Designing a minibinder against RimP

The target was ribosome maturation factor RimP from Salana multivorans.

Target sequence: MPPASPETQIRSAVAALVAEHGLALEDVRLRRRGRETAVEITLDLADGPGSLDLDRLGDVSREISKLMDVIDVVDGAYTLEIGTPGAARELTTPRHFRRAEGRLVAFVLTADATPDAPAGGAPERLVARVVGADEEAVTVRSDGADTDTRRIPFDAIDRAVVEVELR

Starting binder sequence: GEIYIPYKDLDEDLVEEVIRLAEDQGYRLTELEPDDDEPYTTWIVEFVHNGLRYYAEFRQYYDDPDKRLLFRGLRIRDADDR

In silico complex, binder last:
């Protein structure tokens, strides 16, 4: 019988631990990044009331790190990457944009949406705050001196990601 | 191993909590040496809270006219570690 894979061993050990914190283990994956390994652990909320705050995340992350040191199943240096539920920052549907009202969003717009683009058609990048959205477009504004709004059709959006700024 | 939580795996509200706690506790802000191959510089917000030391990474993109510091990830260590 071959020994259980590192992922299986990690899953078994971590599942019990996170349950004590009201969390559920969703996934474990090992990924090589050059000379290092990333141990990706995805957590989800278990049944019951509450939300994940920083103290709970910090405590469970520390305990997982200690457990990983004890079971010692990963060769060489590794980083423990811990994912949390609800981390869908990319906005792709009209509903996503409507729910993002008031949020700062980084856009990559298609070359077609950039009328002043130089030859070569480089995509436009824009960071702006969502004012609202309808079924065809999102409306944004800049935070600086220019407070005019801009309507961006969804067809013009290559990528949109919610950002959080340090002021 | 080192604990890292990339922004893609953090709820936006949790990131805003990180920033609020850093402001409440007082934090150290450090600019890292730029990498010529990257279109940004990296800033680290370091603070201690409830026995843990947090390193919040922000990127400042050269082509951003507002020079915003945008959150990218969170590192966590025991507060006794240096």

All structures and changes in binding described here were predicted by a computational model, not measured.

The first round tried I3Y, which was predicted to weaken binding greatly. The binder's Ile3 had packed against Ser61 and Ser65 on a target helix, whereas the tyrosine found no steady partner. Backbone hydrogen bonds from the binder's Glu2 and Tyr4 to the target's Leu80 and Ile82 also disappeared, suggesting that the larger ring disturbed the pairing of the two strands.

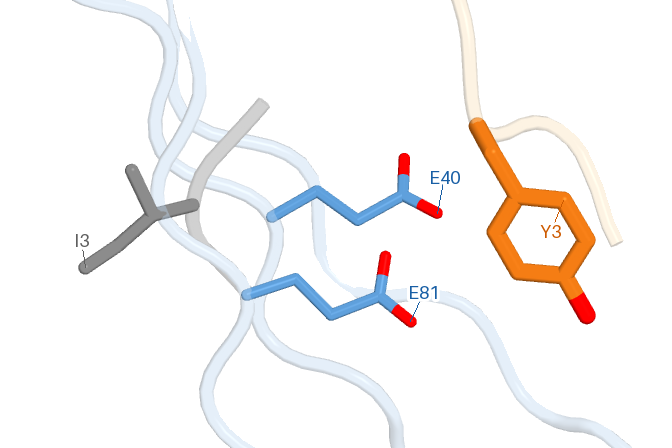
I3Y near target Glu40 and Glu81, with the old binder overlaid on the new pose, the old side chain gray, the new one orange and target residues blue. The close-ups each come from a single predicted structure, whose polar contacts are dashed; only those that persist from model to model count as bonds in the text.

Round two, D9H/E17Y/L70N, sharply weakened predicted binding. The binder's His9 kept only part of the hydrogen bonding to target Thr84, and its Tyr17 lost a hydrogen bond to the backbone of target Leu54. Polar Asn70 gave up the leucine's packing against the target's Glu163 and Glu165. Any of these losses could have contributed.

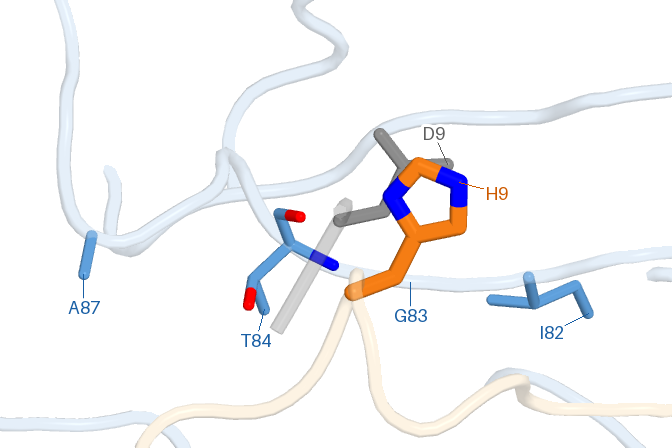
D9H beside target Gly83 and Thr84.

Next came I5N, with a large drop in predicted binding. The binder's Ile5 had rested against the target's Leu57 and Ile82. Asparagine held no lasting contact, the binder shifted, and its neighboring Ile3 left the target helix. This hydrophobic patch probably offered little to an amide that needs hydrogen-bonding partners.

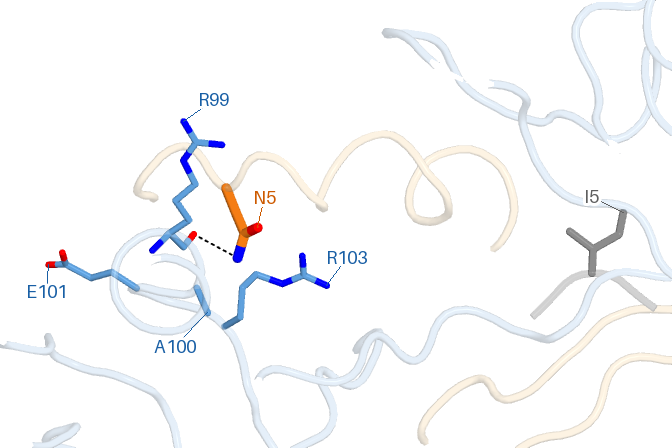
I5N near target Arg99, Glu101 and Arg103, with the old binder overlaid on the new pose.

E2D/F58L/L70N, in round four, was also predicted to weaken binding severely. The model could not place this variant reliably, so its contacts were unknown. Previously, the binder's Glu2 had paired with the backbone of target Leu80, its Phe58 had packed on target Leu166, and its Leu70 had lain against target Glu163 and Glu165.

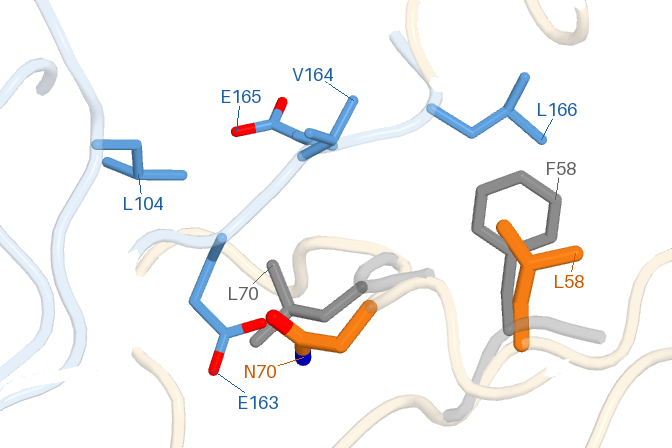
L70N and F58L near target Glu163, Glu165 and Leu166, with the variant overlaid on the earlier pose.

Round five tested D9G, which was predicted to strengthen binding and became the best design so far. In this binder loop, glycine gave up the aspartate's packing on target Gly83 but kept both hydrogen bonds to target Thr84. Those bonds needed only the binder's backbone, and glycine's flexibility may have made them easier to form.

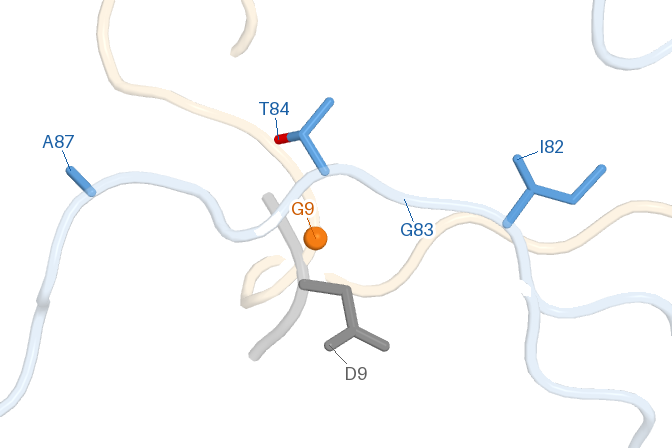
D9G beside target Gly83 and Thr84.

On that new background, Y7K/I19K/L74P was predicted to weaken binding drastically. No dependable pose emerged. The binder's Tyr7 had engaged the target's Arg89, Val162 and Val164, and its Ile19 had also packed on Val164. Placing lysines at this partly hydrophobic site could have been costly, as could putting proline, which lacks a backbone NH, in a binder strand.

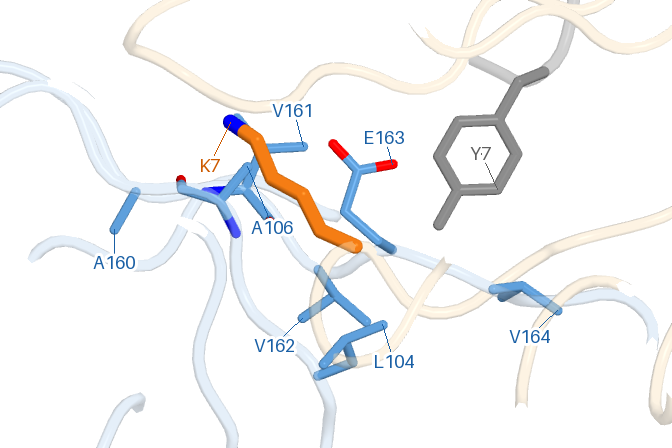
Y7K near target Val162, Glu163 and Val164, with the variant overlaid on the earlier pose.

With H49Y in round seven, predicted binding weakened. Like the histidine, the binder's Tyr49 hydrogen-bonded to target Asp55, and it added packing on that residue and its neighbor Leu54. The binder's Leu14 lost touch with target Leu52, but the contacts did not clearly explain the decline.

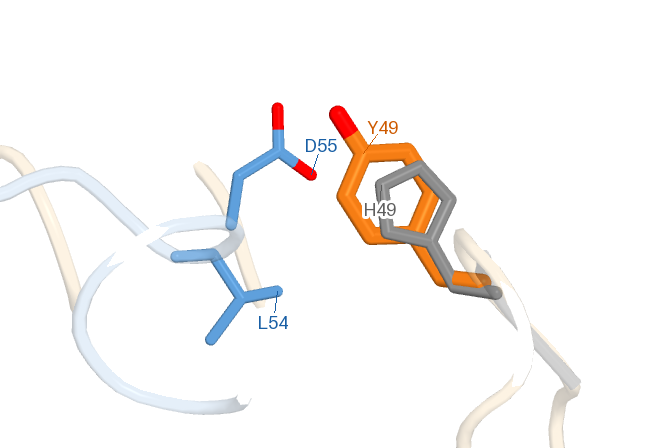
H49Y beside target Leu54 and Asp55.

Round eight made the edit L69V and was predicted to weaken binding. The binder's Leu69 had both packed against target Leu166 and hydrogen-bonded to its backbone. Valine did neither consistently, and the binder adopted a different pose. The shorter, β-branched side chain may have been unable to hold this end of the interface.

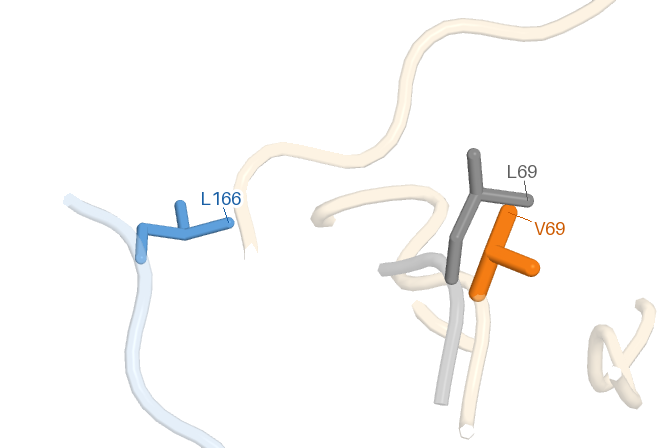
L69V near target Leu166.

E23K followed and left predicted binding about the same, so it was not kept. On the binder's helix, lysine preserved the glutamate's hydrogen bond to the backbone of target Arg167 and added packing on target Leu166 and Arg167. The position apparently tolerated either charge.

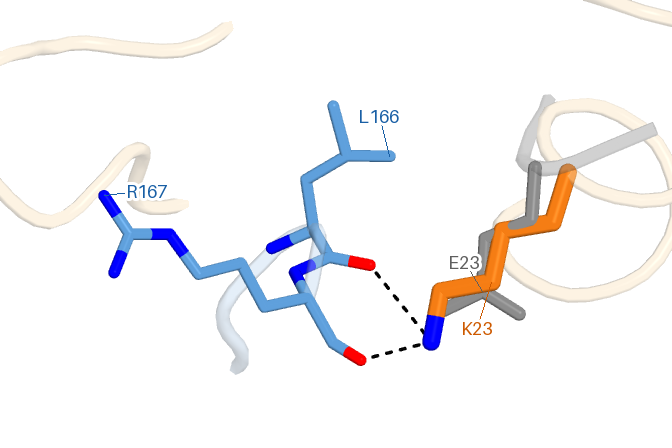
E23K beside target Leu166 and Arg167.

Round ten combined Y4L/E17A/F47Y, and binding was predicted to weaken. The binder's Leu4 retained the backbone pairing with target Leu80 and Ile82, although its Glu2 lost the adjoining bond. Its Ala17 could not replace the glutamate's hydrogen bond and packing at target Leu54, and its Tyr47 lost the phenylalanine's faint contact there. Poorer coverage of that leucine was one possible cause.

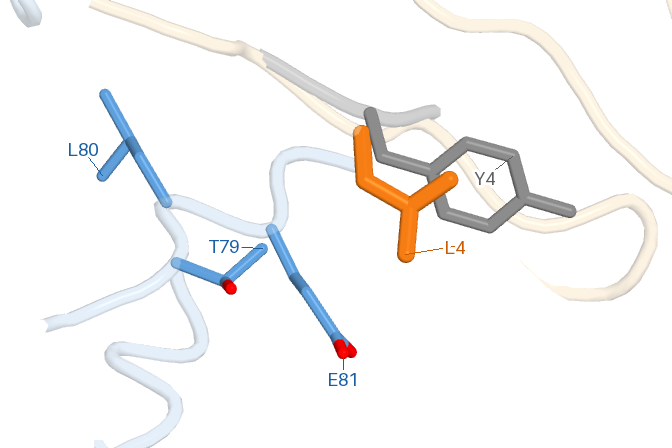
Y4L alongside target Thr79, Leu80 and Glu81.

V18L/Y27E/L70Y made little difference to predicted binding and was set aside. Binder position 18 lost its packing on target Leu54, and position 27 its packing on target Leu166. Meanwhile, the binder's Tyr70 lay against target Val127 and Glu163, and its Arg68 gained a salt bridge to target Glu165. Gains and losses may have balanced.

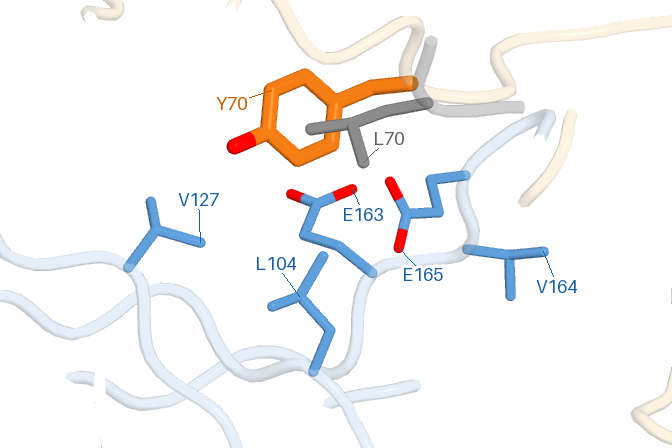
L70Y among target Val127, Glu163 and Glu165.

In round twelve, E12Y/D13H/L70V also left predicted binding essentially unchanged and was not adopted. The binder's Tyr12 exchanged a salt bridge with target Arg103 for packing on that residue and on Ala88, Arg89 and Val162. The binder's Glu16 took over the bridge, suggesting that position 12 did not need a charge. Its His13 and Val70 only grazed the target.

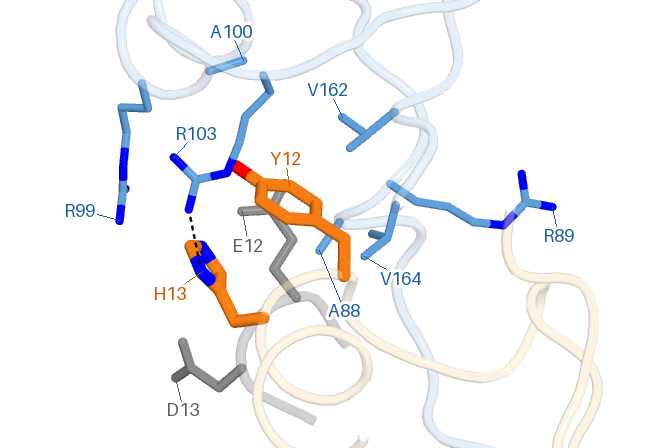
E12Y and D13H near target Arg89, Arg103 and Val162, with the old binder overlaid on the new pose.

Predicted binding scarcely moved with D11S, which was likewise left behind. The binder's Asp11 had only brushed the target loop around Thr84 and Arg89. Serine formed a hydrogen bond to target Arg89, but through its backbone, so the side chain seemed to matter little.

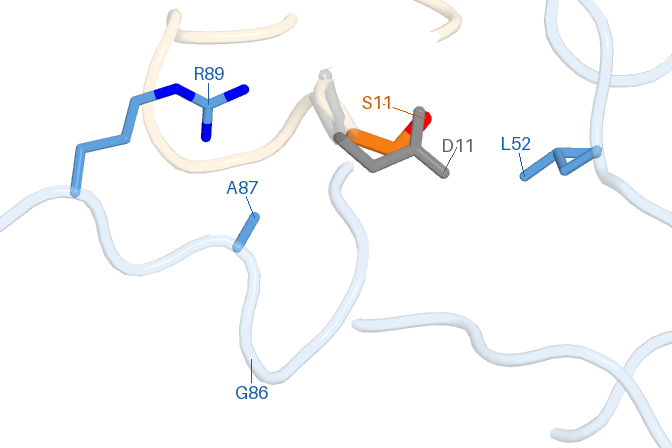
D11S near target Ala87 and Arg89.

Round fourteen introduced L52I/F58H/F71D and was predicted to weaken binding substantially. In a shifted pose, the binder's Ile52 lost the leucine's packing on target Gly58 and Arg62, and its His58 moved from target Leu166 to Leu54 and Asp55. Its Asp71 lost the backbone pairing with target Val164. Making two aromatic strand positions polar may have undermined the binder's fold as well as the interface.

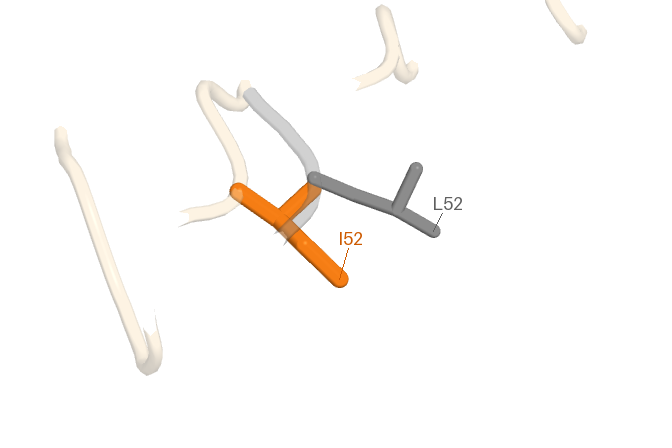
L52I, with the old binder overlaid on the new pose and no target residue close enough to draw.

Y7S/E12D/V15P came next and weakened predicted binding. The binder's Ser7 hydrogen-bonded to target Arg89 through its backbone but lacked the ring's packing on that residue and Val164. Its Asp12 formed salt bridges to target Arg89 and Arg103, and its Pro15 still touched target Val164. The extra bridge apparently could not offset the lost ring, strain from a proline in the helix, or both.

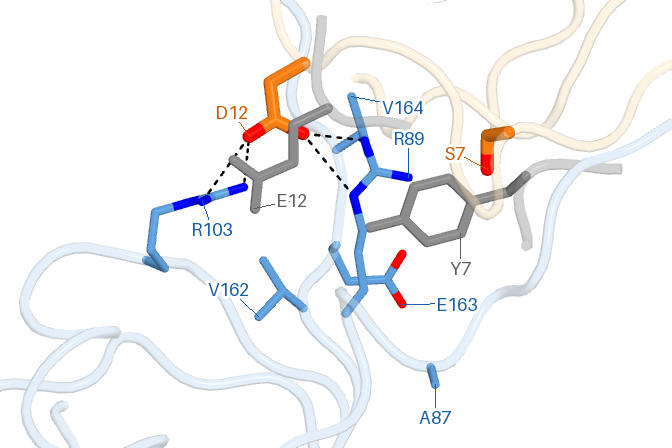
Y7S and E12D near target Arg89, Arg103 and Val164.

In round sixteen, K8E/E12I/V18I was predicted to strengthen binding, and all three edits joined D9G in the best design so far. The binder's Ile12 packed on target Arg89 and Val162, while its Glu16 assumed the salt bridge to target Arg103. Its Ile18 stayed on target Leu54, and position 8 remained marginal. Adding nonpolar contact while preserving a charge pair was a plausible benefit, although no edit was tested alone.

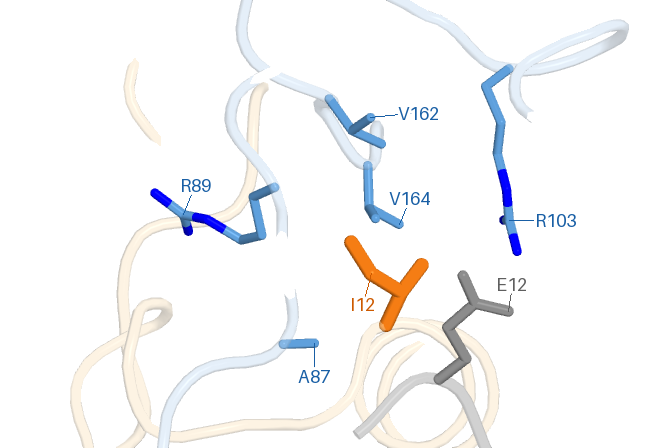
E12I among target Arg89, Arg103 and Val162.

Applied to that design, I12G/I19V/Y54V brought a steep fall in predicted binding. The binder's Gly12 surrendered the packing on target Arg89 and Val162, and its Val54 hardly reached target Leu54, which the tyrosine had covered. Position 19 stayed peripheral. The smaller side chains probably left gaps at both sites, and glycine may also have loosened the binder's helix.

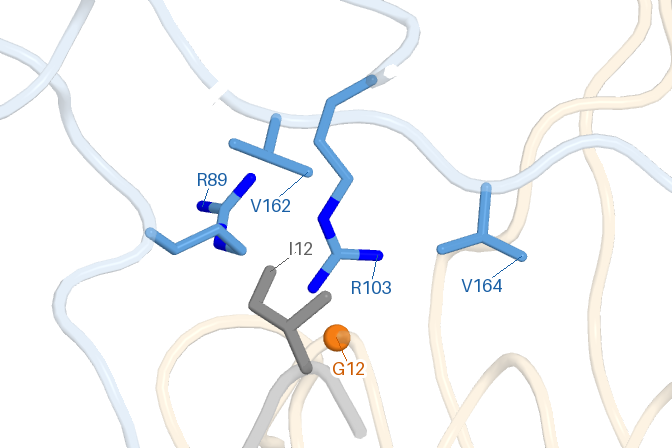
I12G near target Arg89, Arg103 and Val162.

Round eighteen, I3Y/L52M/Y54W, was predicted to weaken binding considerably. This time the binder's Tyr3 did pack against the target's Ser61, Arg62, Ser65 and Leu80. Its Met52 kept the leucine's partners, and its Trp54 reached target Gly58 as well as Leu54. The binder's Asn50 switched its hydrogen bond from target Asp55 to Asp59. These contacts did not account for the loss, although I3Y had fared badly alone.

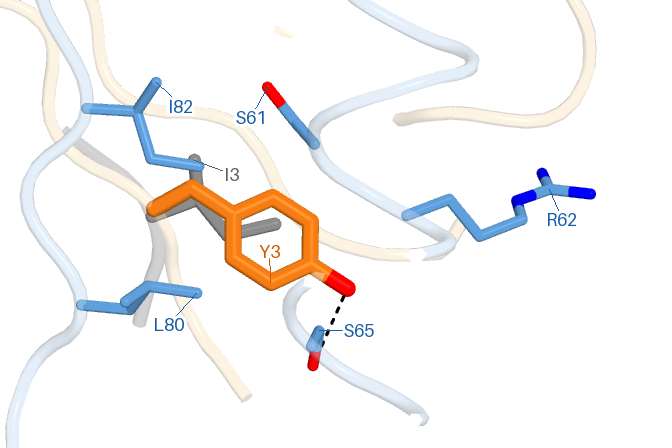
I3Y against target Ser61, Arg62, Ser65 and Leu80.

The best design overall was therefore that of round sixteen, carrying K8E/D9G/E12I/V18I. It was predicted to bind far more strongly than the starting design, with a confidently modelled interface.

Final binder sequence: GEIYIPYEGLDIDLVEEIIRLAEDQGYRLTELEPDDDEPYTTWIVEFVHNGLRYYAEFRQYYDDPDKRLLFRGLRIRDADDR

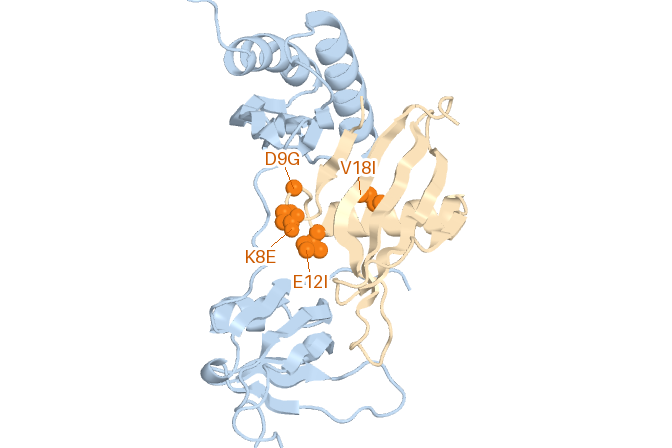
The final complex, with the target pale blue, the binder pale orange and side chains that differ from the start as orange spheres.

For this target, the predictions favored backbone pairing in two places: binder positions 2 and 4 with target Leu80 and Ile82, and binder positions 69 and 71 with target Leu166 and Val164. Single edits supported isoleucine at binder positions 3 and 5, leucine at 69, histidine at 49 beside target Asp55, and glycine at 9 beside target Thr84.

Less directly, the predictions favored the binder's Tyr7 and Ile12 against target Arg89 and the nearby valines, its Ile18 and Tyr54 against target Leu54, and its Phe58 and Phe71 against target Leu166 and Val164. Complementary charges accompanied this packing, with the binder's Asp13 and Glu16 facing target Arg103, its Arg68 and Arg72 facing target Glu165 and Glu163, and its Asp78 facing target Arg62.

The predictions argued against putting polar residues in the hydrophobic sites, shrinking the side chains that filled them, or adding bulk at binder positions 3 and 49 merely to touch more of the target.